# Design review: a small binder on an edge strand of the CinA C-terminal domain

The target is the CinA C-terminal domain-containing protein from Micrococcales, and the sequence below may be one domain of it.

Target sequence: MTLAADLVAELTRRRLTVAVAESLTGGALVSELVSVPGASAVVRGGVVAYQTELKHTLLGVDAELLARHGPVHPDVAASMATGVRDRLAADGHPADIGLATTGVAGPDPQSGHEPGTVFVGLAVPGGVRVVSLSLTGDRQAIRNATVSESLAVLDRWLVETRE

The binder is a 78-residue miniprotein.

Starting binder sequence: GFTLDDFRDFADDLMEDADDPNVVVEYYQFDPDDDGDERFRLLIYDKDDNTETAVDATFDDDGDLLKLKPSTTDLDSS

The predicted pose of the binder on its target:
């Protein structure tokens, strides 16, 4: 049983929905969740806001924040996570959880950050969480680890809030 | 005194300056309570030491500090 399968099962049990916002992971995060049979009960979908401006236009990340700090920043990850919940509303209902990734896969630095700098945003009932990651390896290794670590961030919240 | 802005700046700097693959920094902003008080948790996990340091901070709606509670847990001793 994969972590994604465990997450889909637990989200189903709790009747929680998740929306995904991605940048450096290019859709691989939502794809991992969707790979699980039955994911349609809990996964609303995903948005790949790869270019900086699209974080504003697709996800509602504040344009001033993006201009000041660029696309790789803890506040941007948080805003992507909160924004995707609303933007992927179904029948007037925002998703319960937003899971977002932004960072530098490399090989070149970006926005003053070295490859492997990644922020994971998690917007949940009760608050918003951001996790800073310092990942190693080449571009594909960083992208793969971001997917795995992002699922782990969601898992930790589910464990912390287990009855 | 130590304000909400000081705390947010410290947390952002810590997260942006983190370049050690053995250190994970987590920042949690809880939804405000009915009085407008804002509660936060900054968590640092050190993989080398297997220790977790957490700071819980609460500020009023003017950004003034109401409560600050640091702790460190050695996860090996569980």
């Amino acid at each position: 049983m994969t972590l994604a399968a465990d997450l889909v099962a637990e989200l189903t049990r709790r009747r929680l929905t998740v929306a995904v916002a991605e940048s450096l992971t290019g859709g691989a995060l939502v794809s991992e969740l969707v790979s699980v049979p039955g994911a349609s009960a809990v996964v609303r979908g995903g948005v790949v806001a790869y270019q900086t401006e699209l974080k504003h236009t697709l996800l509602g990340v504040d344009a001033e924040l993006l201009a000041r700090h660029g696309p790789v920043h803890p506040d941007v990850a948080a805003s992507m996570a909160t924004g995707v919940r609303d933007r992927l509303a179904a029948d007037g209902h925002p998703a319960d959880i937003g899971l977002a990734t932004t960072g530098v896969a490399g090989p070149d630095p970006q926005s003053g950050h070295e490859p492997g700098t990644v922020f994971v945003g998690l917007a949940v009932p009760g608050g918003v969480r951001v996790v800073s990651l310092s990942l190693t390896g080449d571009r594909q290794a960083i992208r793969n680890a971001t997917v795995s670590e992002s699922l782990a961030v969601l898992d930790r919240w589910l464990v912390e809030t287990r009855e | 005194g130590f304000t909400l802005d000081d705390f947010r700046d410290f947390a952002d700097d810590l997260m942006e300056d983190a370049d050690d693959p053995n250190v994970v920094v987590e920042y949690y902003q809880f939804d405000p309570d009915d009085d407008g008080d804002e509660r936060f948790r900054l968590l640092i996990y050190d993989k080398d030491d297997n220790t977790e340091t957490a700071v819980d901070a609460t500020f009023d709606d003017d950004g003034d500090l109401l409560k600050l509670k640091p702790s460190t847990t050695d996860l090996d001793s569980s």

Every structure and every change in binding described here is computed, not measured at the bench.

In the starting model, the binder's first strand lies along the target strand running from Gly127 to Ser134. Binder residues Val25, Tyr27, Gln29 and Asp31 pair backbone to backbone with target residues Ser132, Val130, Val128 and Gly126. Beside this strand, binder Glu26 forms a salt bridge with target Arg129, and binder Tyr28 covers Gly127, Val128 and Arg129. The binder's first helix adds Met15, which sits on target Pro74, Phe119, Val130, Val131 and Ser132, and Glu16, which rests against Pro74 and His113. Just past the helix, the backbone of binder Ala18 hydrogen-bonds to target Ser134.

Each variant below is compared with the parent sequence, meaning the best design so far. A swap is carried forward only if it ranks higher.

1. The first variant is Glu16Leu, on the binder's first helix. The swap is predicted to be harmful. Glu16 lies against target Pro74 and His113; Leu16 has no lasting contact, and the binder shifts. Met15 loses Pro74 and Phe119, while binder Thr3 and Asp5 pick up Asp75 and His73. A likely reason is that leucine cannot replace the polar, charged end of glutamate beside the histidines.

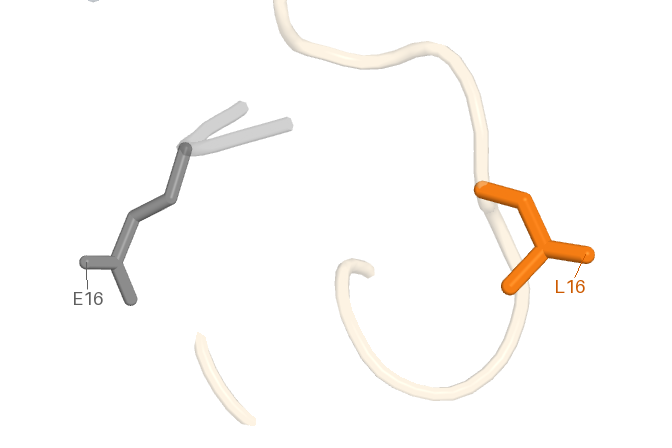
Glu16Leu, with the old side chain in gray and the new one in orange; target residues would be blue, but none is close enough to be drawn. In every panel, a dashed line is a polar contact in that particular model; the description keeps to bonds found in a majority of the models.

2. Next comes Asp31Glu, in the loop after the binder's first strand. It ranks level with the parent sequence, so the swap looks harmless. Both side chains carry a negative charge, and Glu31 keeps the backbone pairing with target Gly126 and the packing against it. The extra length seems to matter little here.

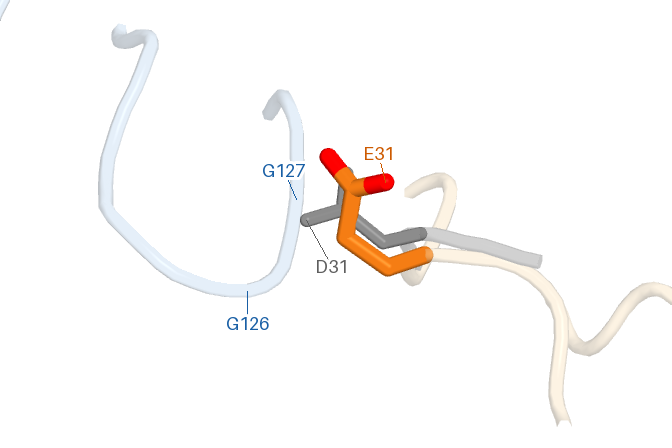
Asp31Glu beside target Gly126 and Gly127.

3. Glu16Phe returns to the helix position facing Pro74 and His113. This variant is inferior by the score. As with leucine, the new side chain finds no steady partner, the binder shifts, and Met15 gives up Pro74 and Phe119. An aromatic ring does no better than an aliphatic chain, which again suggests that the lost charge and polarity matter.

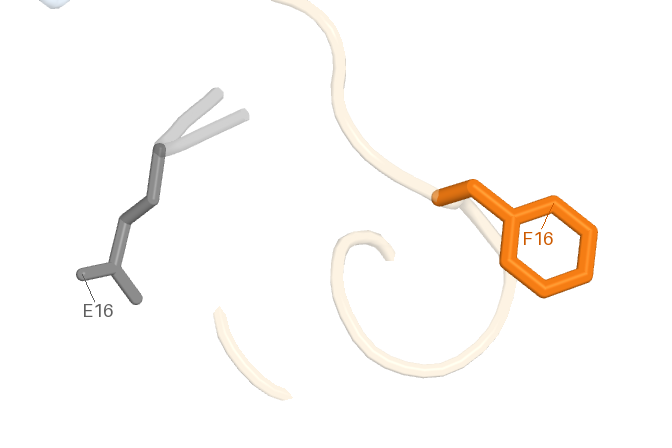
Glu16Phe, with no target residue close enough to be drawn.

4. Glu26Leu changes a residue on the binder's first strand. The variant ranks far lower than the parent sequence. Glu26 packs on target Arg129 and Val131 and forms a salt bridge with Arg129. Leu26 cannot make that bridge, and the model places the binder differently, with Leu26 against target Asp75. Losing the charge that pairs with Arg129 is the probable cause.

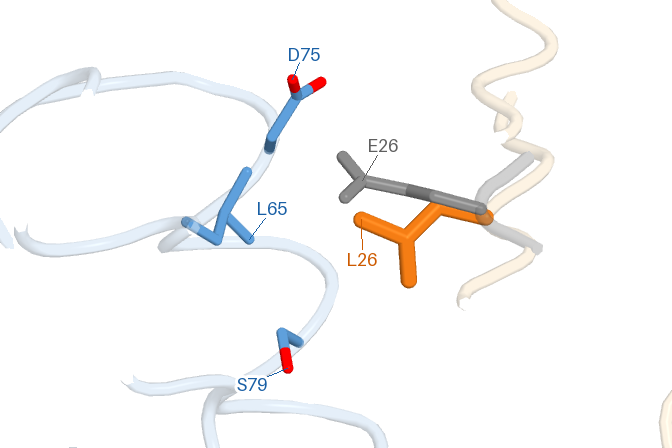
Glu26Leu in its altered placement, near target Leu65, Asp75 and Ser79.

5. Val25Ala trims a side chain on the same strand. The swap is predicted to be harmful. Val25 pairs through its backbone with target Ser132; Ala25 loses that bond and only grazes Val130, Val131 and Ser132. Contacts by Met15, Glu16 and Ala18 thin out too. Alanine is smaller and less suited to strands than valine, which may weaken the pairing.

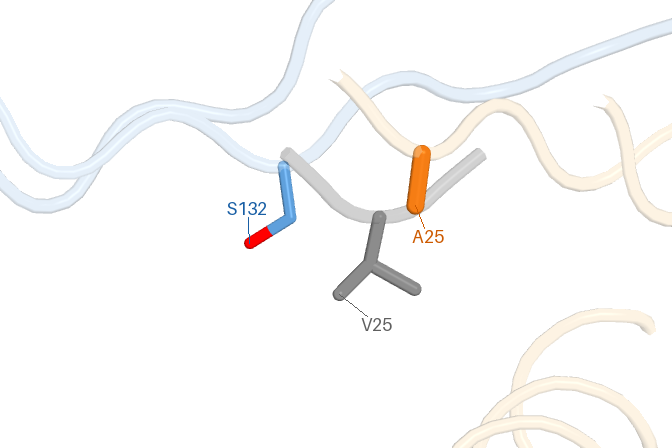
Val25Ala beside target Ser132.

6. Asp20Tyr sits in the loop between the binder's helix and first strand. By the score, this variant is inferior. Asp20 has only a marginal contact with target Ser134, whereas Tyr20 packs on Leu133, Ser134 and Leu135 and hydrogen-bonds to Glu149. Yet Met15 loses Phe119, and Glu16 loses Pro74 and His113. The bulky ring may gain its own contacts at the helix's expense.

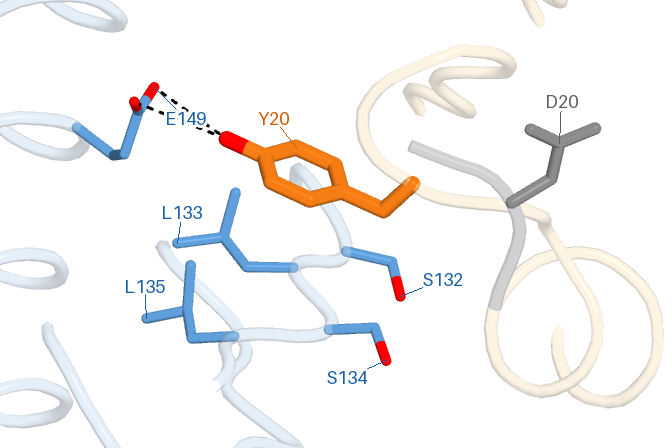
Asp20Tyr among target Ser132, Leu133, Ser134, Leu135 and Glu149.

7. Met15Lys puts a charge on the helix face that meets the target. The swap is predicted to be severely harmful. Met15 covers Pro74, Phe119, Val130, Val131 and Ser132, and its backbone hydrogen-bonds to Ser132. With Lys15, the modelling no longer settles on a trustworthy placement, so the new contacts cannot be read. A positive charge is probably a poor fit for this largely nonpolar patch.

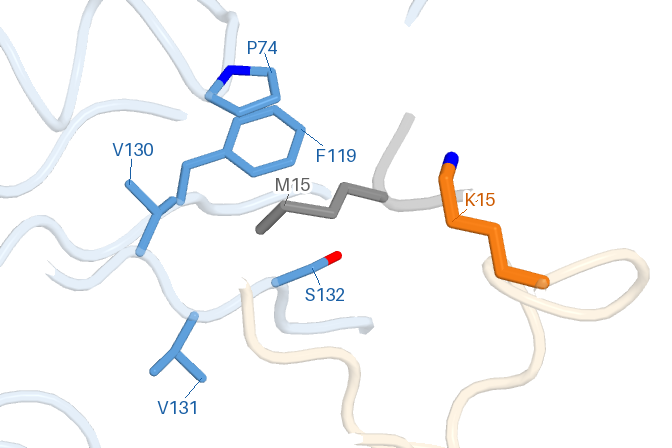
Met15Lys laid onto the earlier design's pose, near target Pro74, Phe119, Val130, Val131 and Ser132.

8. Asp19Ser is another change in the loop after the helix. It is predicted to be harmless, with no real difference in rank. Asp19 has only a slight contact with target Ser134, and Ser19 has the same. A side chain this peripheral plausibly has little influence on binding.

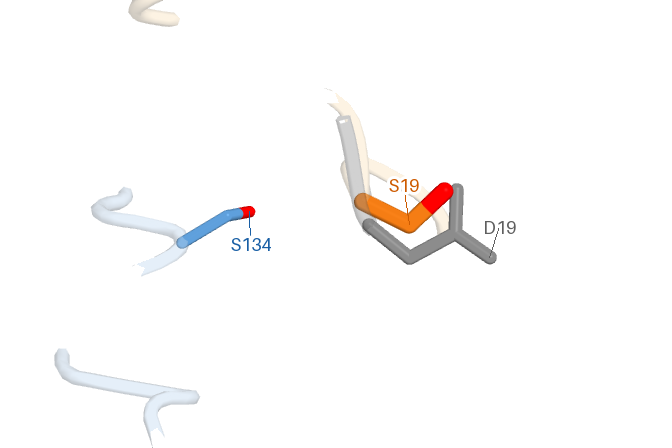
Asp19Ser beside target Ser134.

9. Glu16Asp keeps the negative charge on the helix but shortens the side chain. The variant ranks lower than the parent sequence. Glu16 packs on Pro74 and His113; Asp16 makes only fleeting contact with His73, Pro74, His113 and Phe119. Charge alone therefore does not seem to be enough, and the shorter reach is the likely problem.

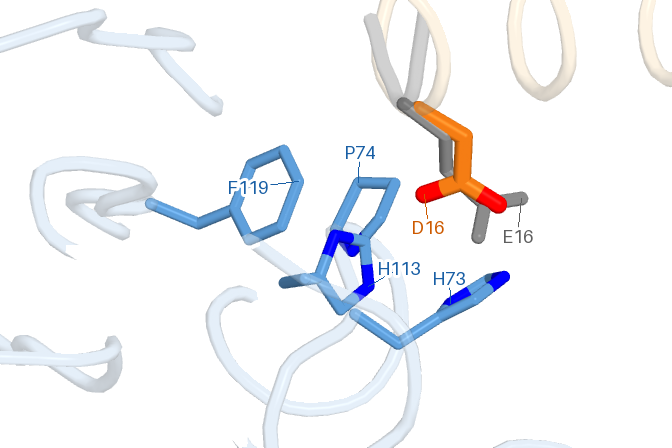
Glu16Asp facing target His73, Pro74, His113 and Phe119.

10. Val24Leu enlarges a hydrophobic side chain on the binder's first strand. The swap ranks about even with the parent sequence. Val24 has only light contact with target Val131 and Ser132, while Leu24 packs on Val131. Nearby, the backbone of Val25 gains a hydrogen bond to Ser132 as that of Met15 loses one. These changes may roughly cancel.

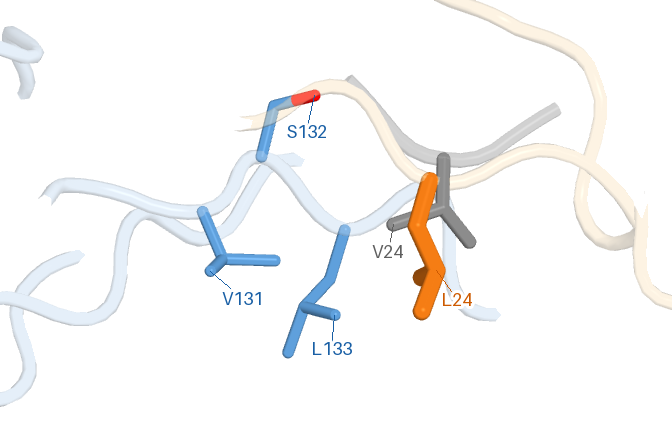
Val24Leu near target Val131, Ser132 and Leu133.

11. Asp20Ser tries a small, neutral side chain in the loop. It is predicted to be harmful. Ser20 meets target Ser134 as lightly as Asp20 does, but the neighboring Ala18 backbone loses its hydrogen bond to Ser134. Like the tyrosine variant, this one removes the negative charge, though the contacts do not show why that charge would matter.

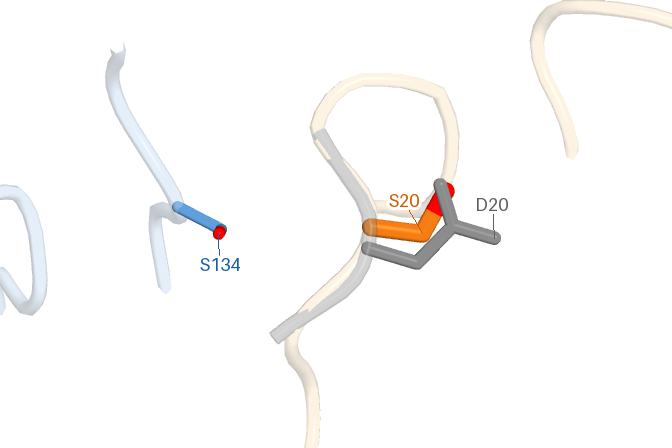
Asp20Ser beside target Ser134.

12. Tyr28Trp exchanges one aromatic for a larger one on the binder's first strand. This variant is superior by the score and becomes the parent sequence. The contacts do not explain the gain: Tyr28 packs on target Gly127, Val128 and Arg129, Trp28 steadily on Arg129 alone, and Met15 loses Phe119 and Val131. Tryptophan's broader aromatic surface may suit the arginine, but that is tentative.

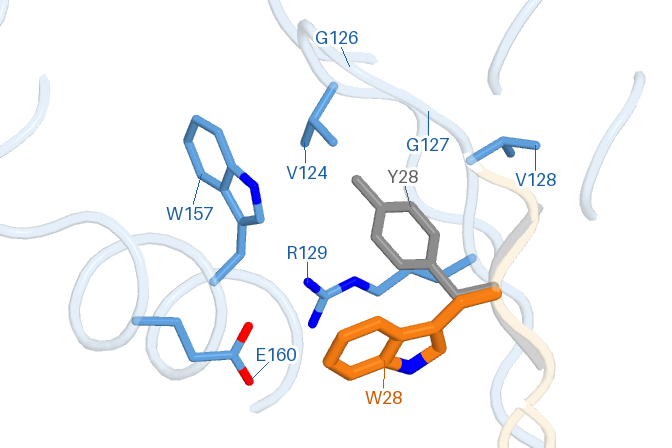
Tyr28Trp among target Val124, Gly126, Gly127, Val128, Arg129, Trp157 and Glu160.

13. Val25Thr, made on the Trp28 parent, swaps a nonpolar side chain for a polar one of similar shape. It is predicted to be harmless. Thr25 keeps the backbone pairing with target Ser132, and Met15 gains contact with Val131. Both valine and threonine are branched next to the backbone and favor strands, which may be why threonine is tolerated where alanine is not.

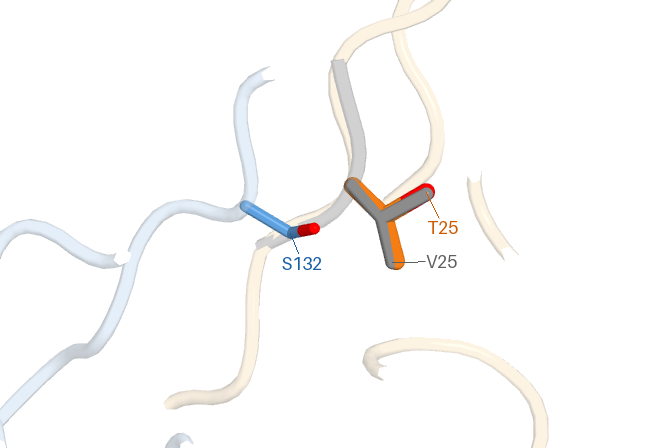
Val25Thr beside target Ser132.

14. Ala18Leu adds bulk just after the binder's helix. The variant ranks far lower. The backbone of Ala18 hydrogen-bonds to target Ser134; Leu18 has no steady contact, and the binder shifts. Met15 loses Pro74 and Val130, while Asp5 now packs on His73 but also comes close to the like-charged Asp75. The larger side chain probably does not fit where alanine does.

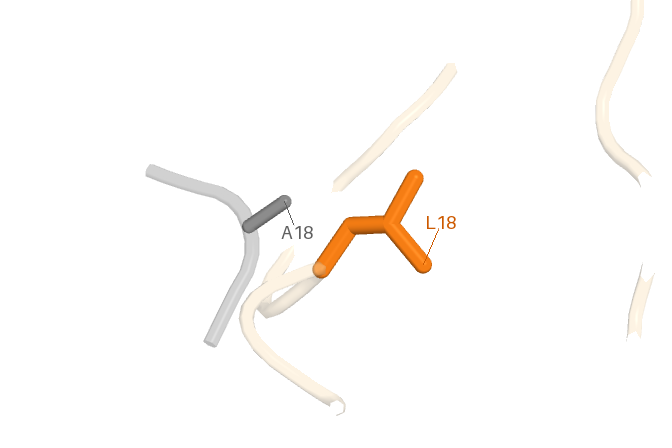
Ala18Leu, with no target residue close enough to be drawn.

15. Asp19Asn removes a charge in the loop while nearly keeping the side chain's size. Its rank is essentially unchanged, so the swap appears harmless. Asn19, like Asp19, makes only passing contact with target Ser134. Together with the serine variant, this suggests that the charge at position 19 contributes little.

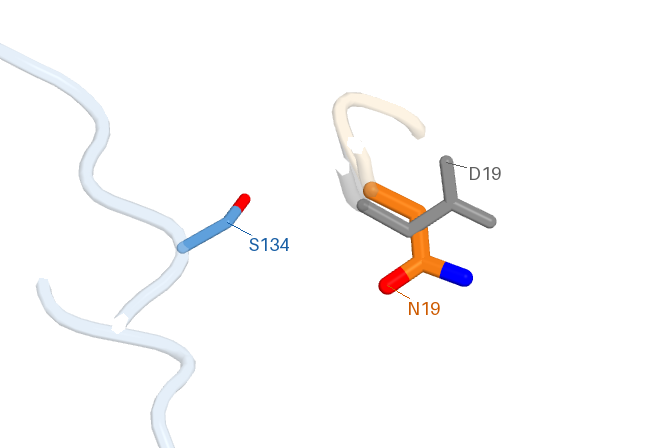
Asp19Asn beside target Ser134.

16. Tyr27Lys replaces an aromatic with a positive charge on the first strand. By the score, it is neither superior nor inferior to a meaningful degree. Lys27 keeps the backbone pairing with target Val130 and adds a salt bridge with Asp75. Met15 gains Val131, but Glu16 loses its hydrogen bond to His73. The new charge pair may be offset by that loss.

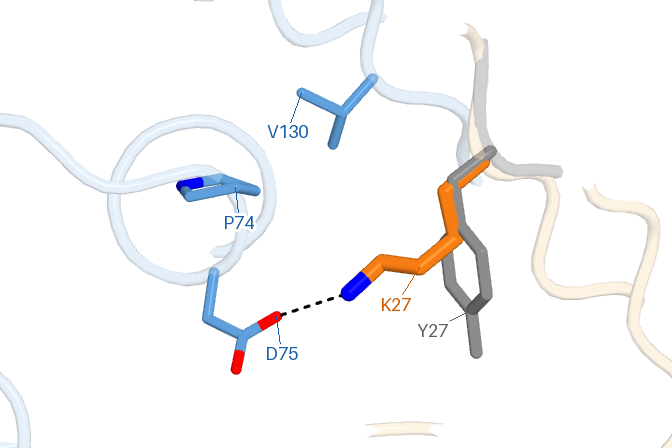
Tyr27Lys near target Pro74, Asp75 and Val130.

17. Phe30Gly removes a whole aromatic side chain near the end of the strand. The swap is predicted to be helpful, and the variant becomes the parent sequence. Both Phe30 and Gly30 touch target Gly126 and Gly127 only slightly, but Trp28 now packs on both glycines. Removing the bulk may make room for it, which would outweigh the like charge of Glu26 now close to Glu160.

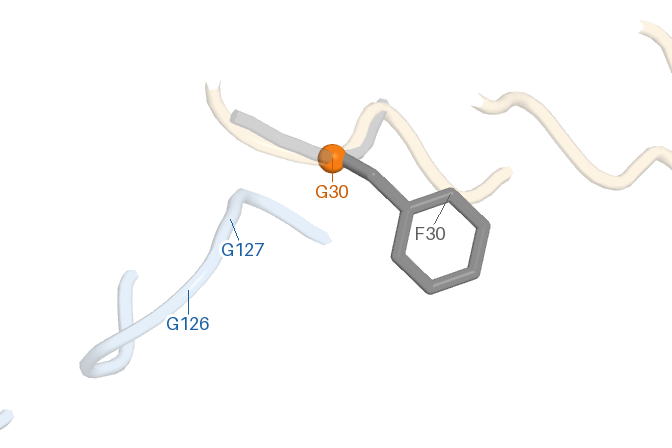
Phe30Gly beside target Gly126 and Gly127.

18. Val24Ile, made on the parent with Trp28 and Gly30, adds a little hydrophobic bulk. It ranks about the same, so the swap is harmless and is not carried forward. Ile24 packs on target Leu133 just as Val24 does. The two side chains are close in shape and polarity, which fits the flat result.

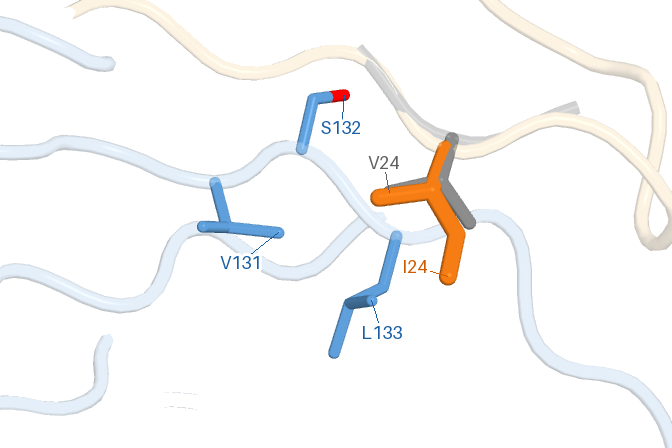
Val24Ile near target Val131, Ser132 and Leu133.

The best design overall is the starting binder with Tyr28Trp + Phe30Gly.

Final binder sequence: GFTLDDFRDFADDLMEDADDPNVVVEYWQGDPDDDGDERFRLLIYDKDDNTETAVDATFDDDGDLLKLKPSTTDLDSS

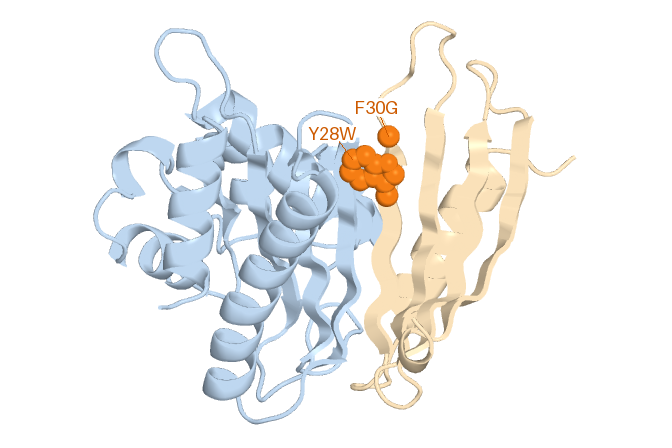
The whole final complex, with the target in pale blue, the binder in pale orange, and the side chains of Tyr28Trp and Phe30Gly as orange spheres.

In the final model, the strand pairing from Val25 to Asp31 is intact. Trp28 spans target Val124 and Gly126 through Arg129, Glu26 bridges both Arg129 and Arg156, and Glu16 reaches His73, Pro74 and His113.

What this target wants, as far as the predictions show, is a binder strand that pairs with its exposed strand and a helix that closes over Pro74. At position 25, they favor a branched, strand-friendly side chain: valine or threonine, not alanine. Position 28 favors tryptophan over tyrosine, and position 30 favors glycine over phenylalanine, perhaps because it leaves the tryptophan space. Position 26 should keep its glutamate for the target's arginines; leucine is the only alternative tried.

On the helix, position 16 favors glutamate, with both its charge and its length, since leucine, phenylalanine and aspartate all rank lower. Position 15 favors methionine over lysine on the nonpolar patch. Position 18 should stay small, judging by leucine alone. Aspartate is the best choice tried at position 20, for reasons the contacts leave unclear.

Positions 19, 24, 27 and 31 tolerate the swaps tried, so they offer room for other needs. Above all, the predictions advise against burying a charge under the helix, crowding the turn after it, or giving up the glutamates that face the target's histidines and arginines.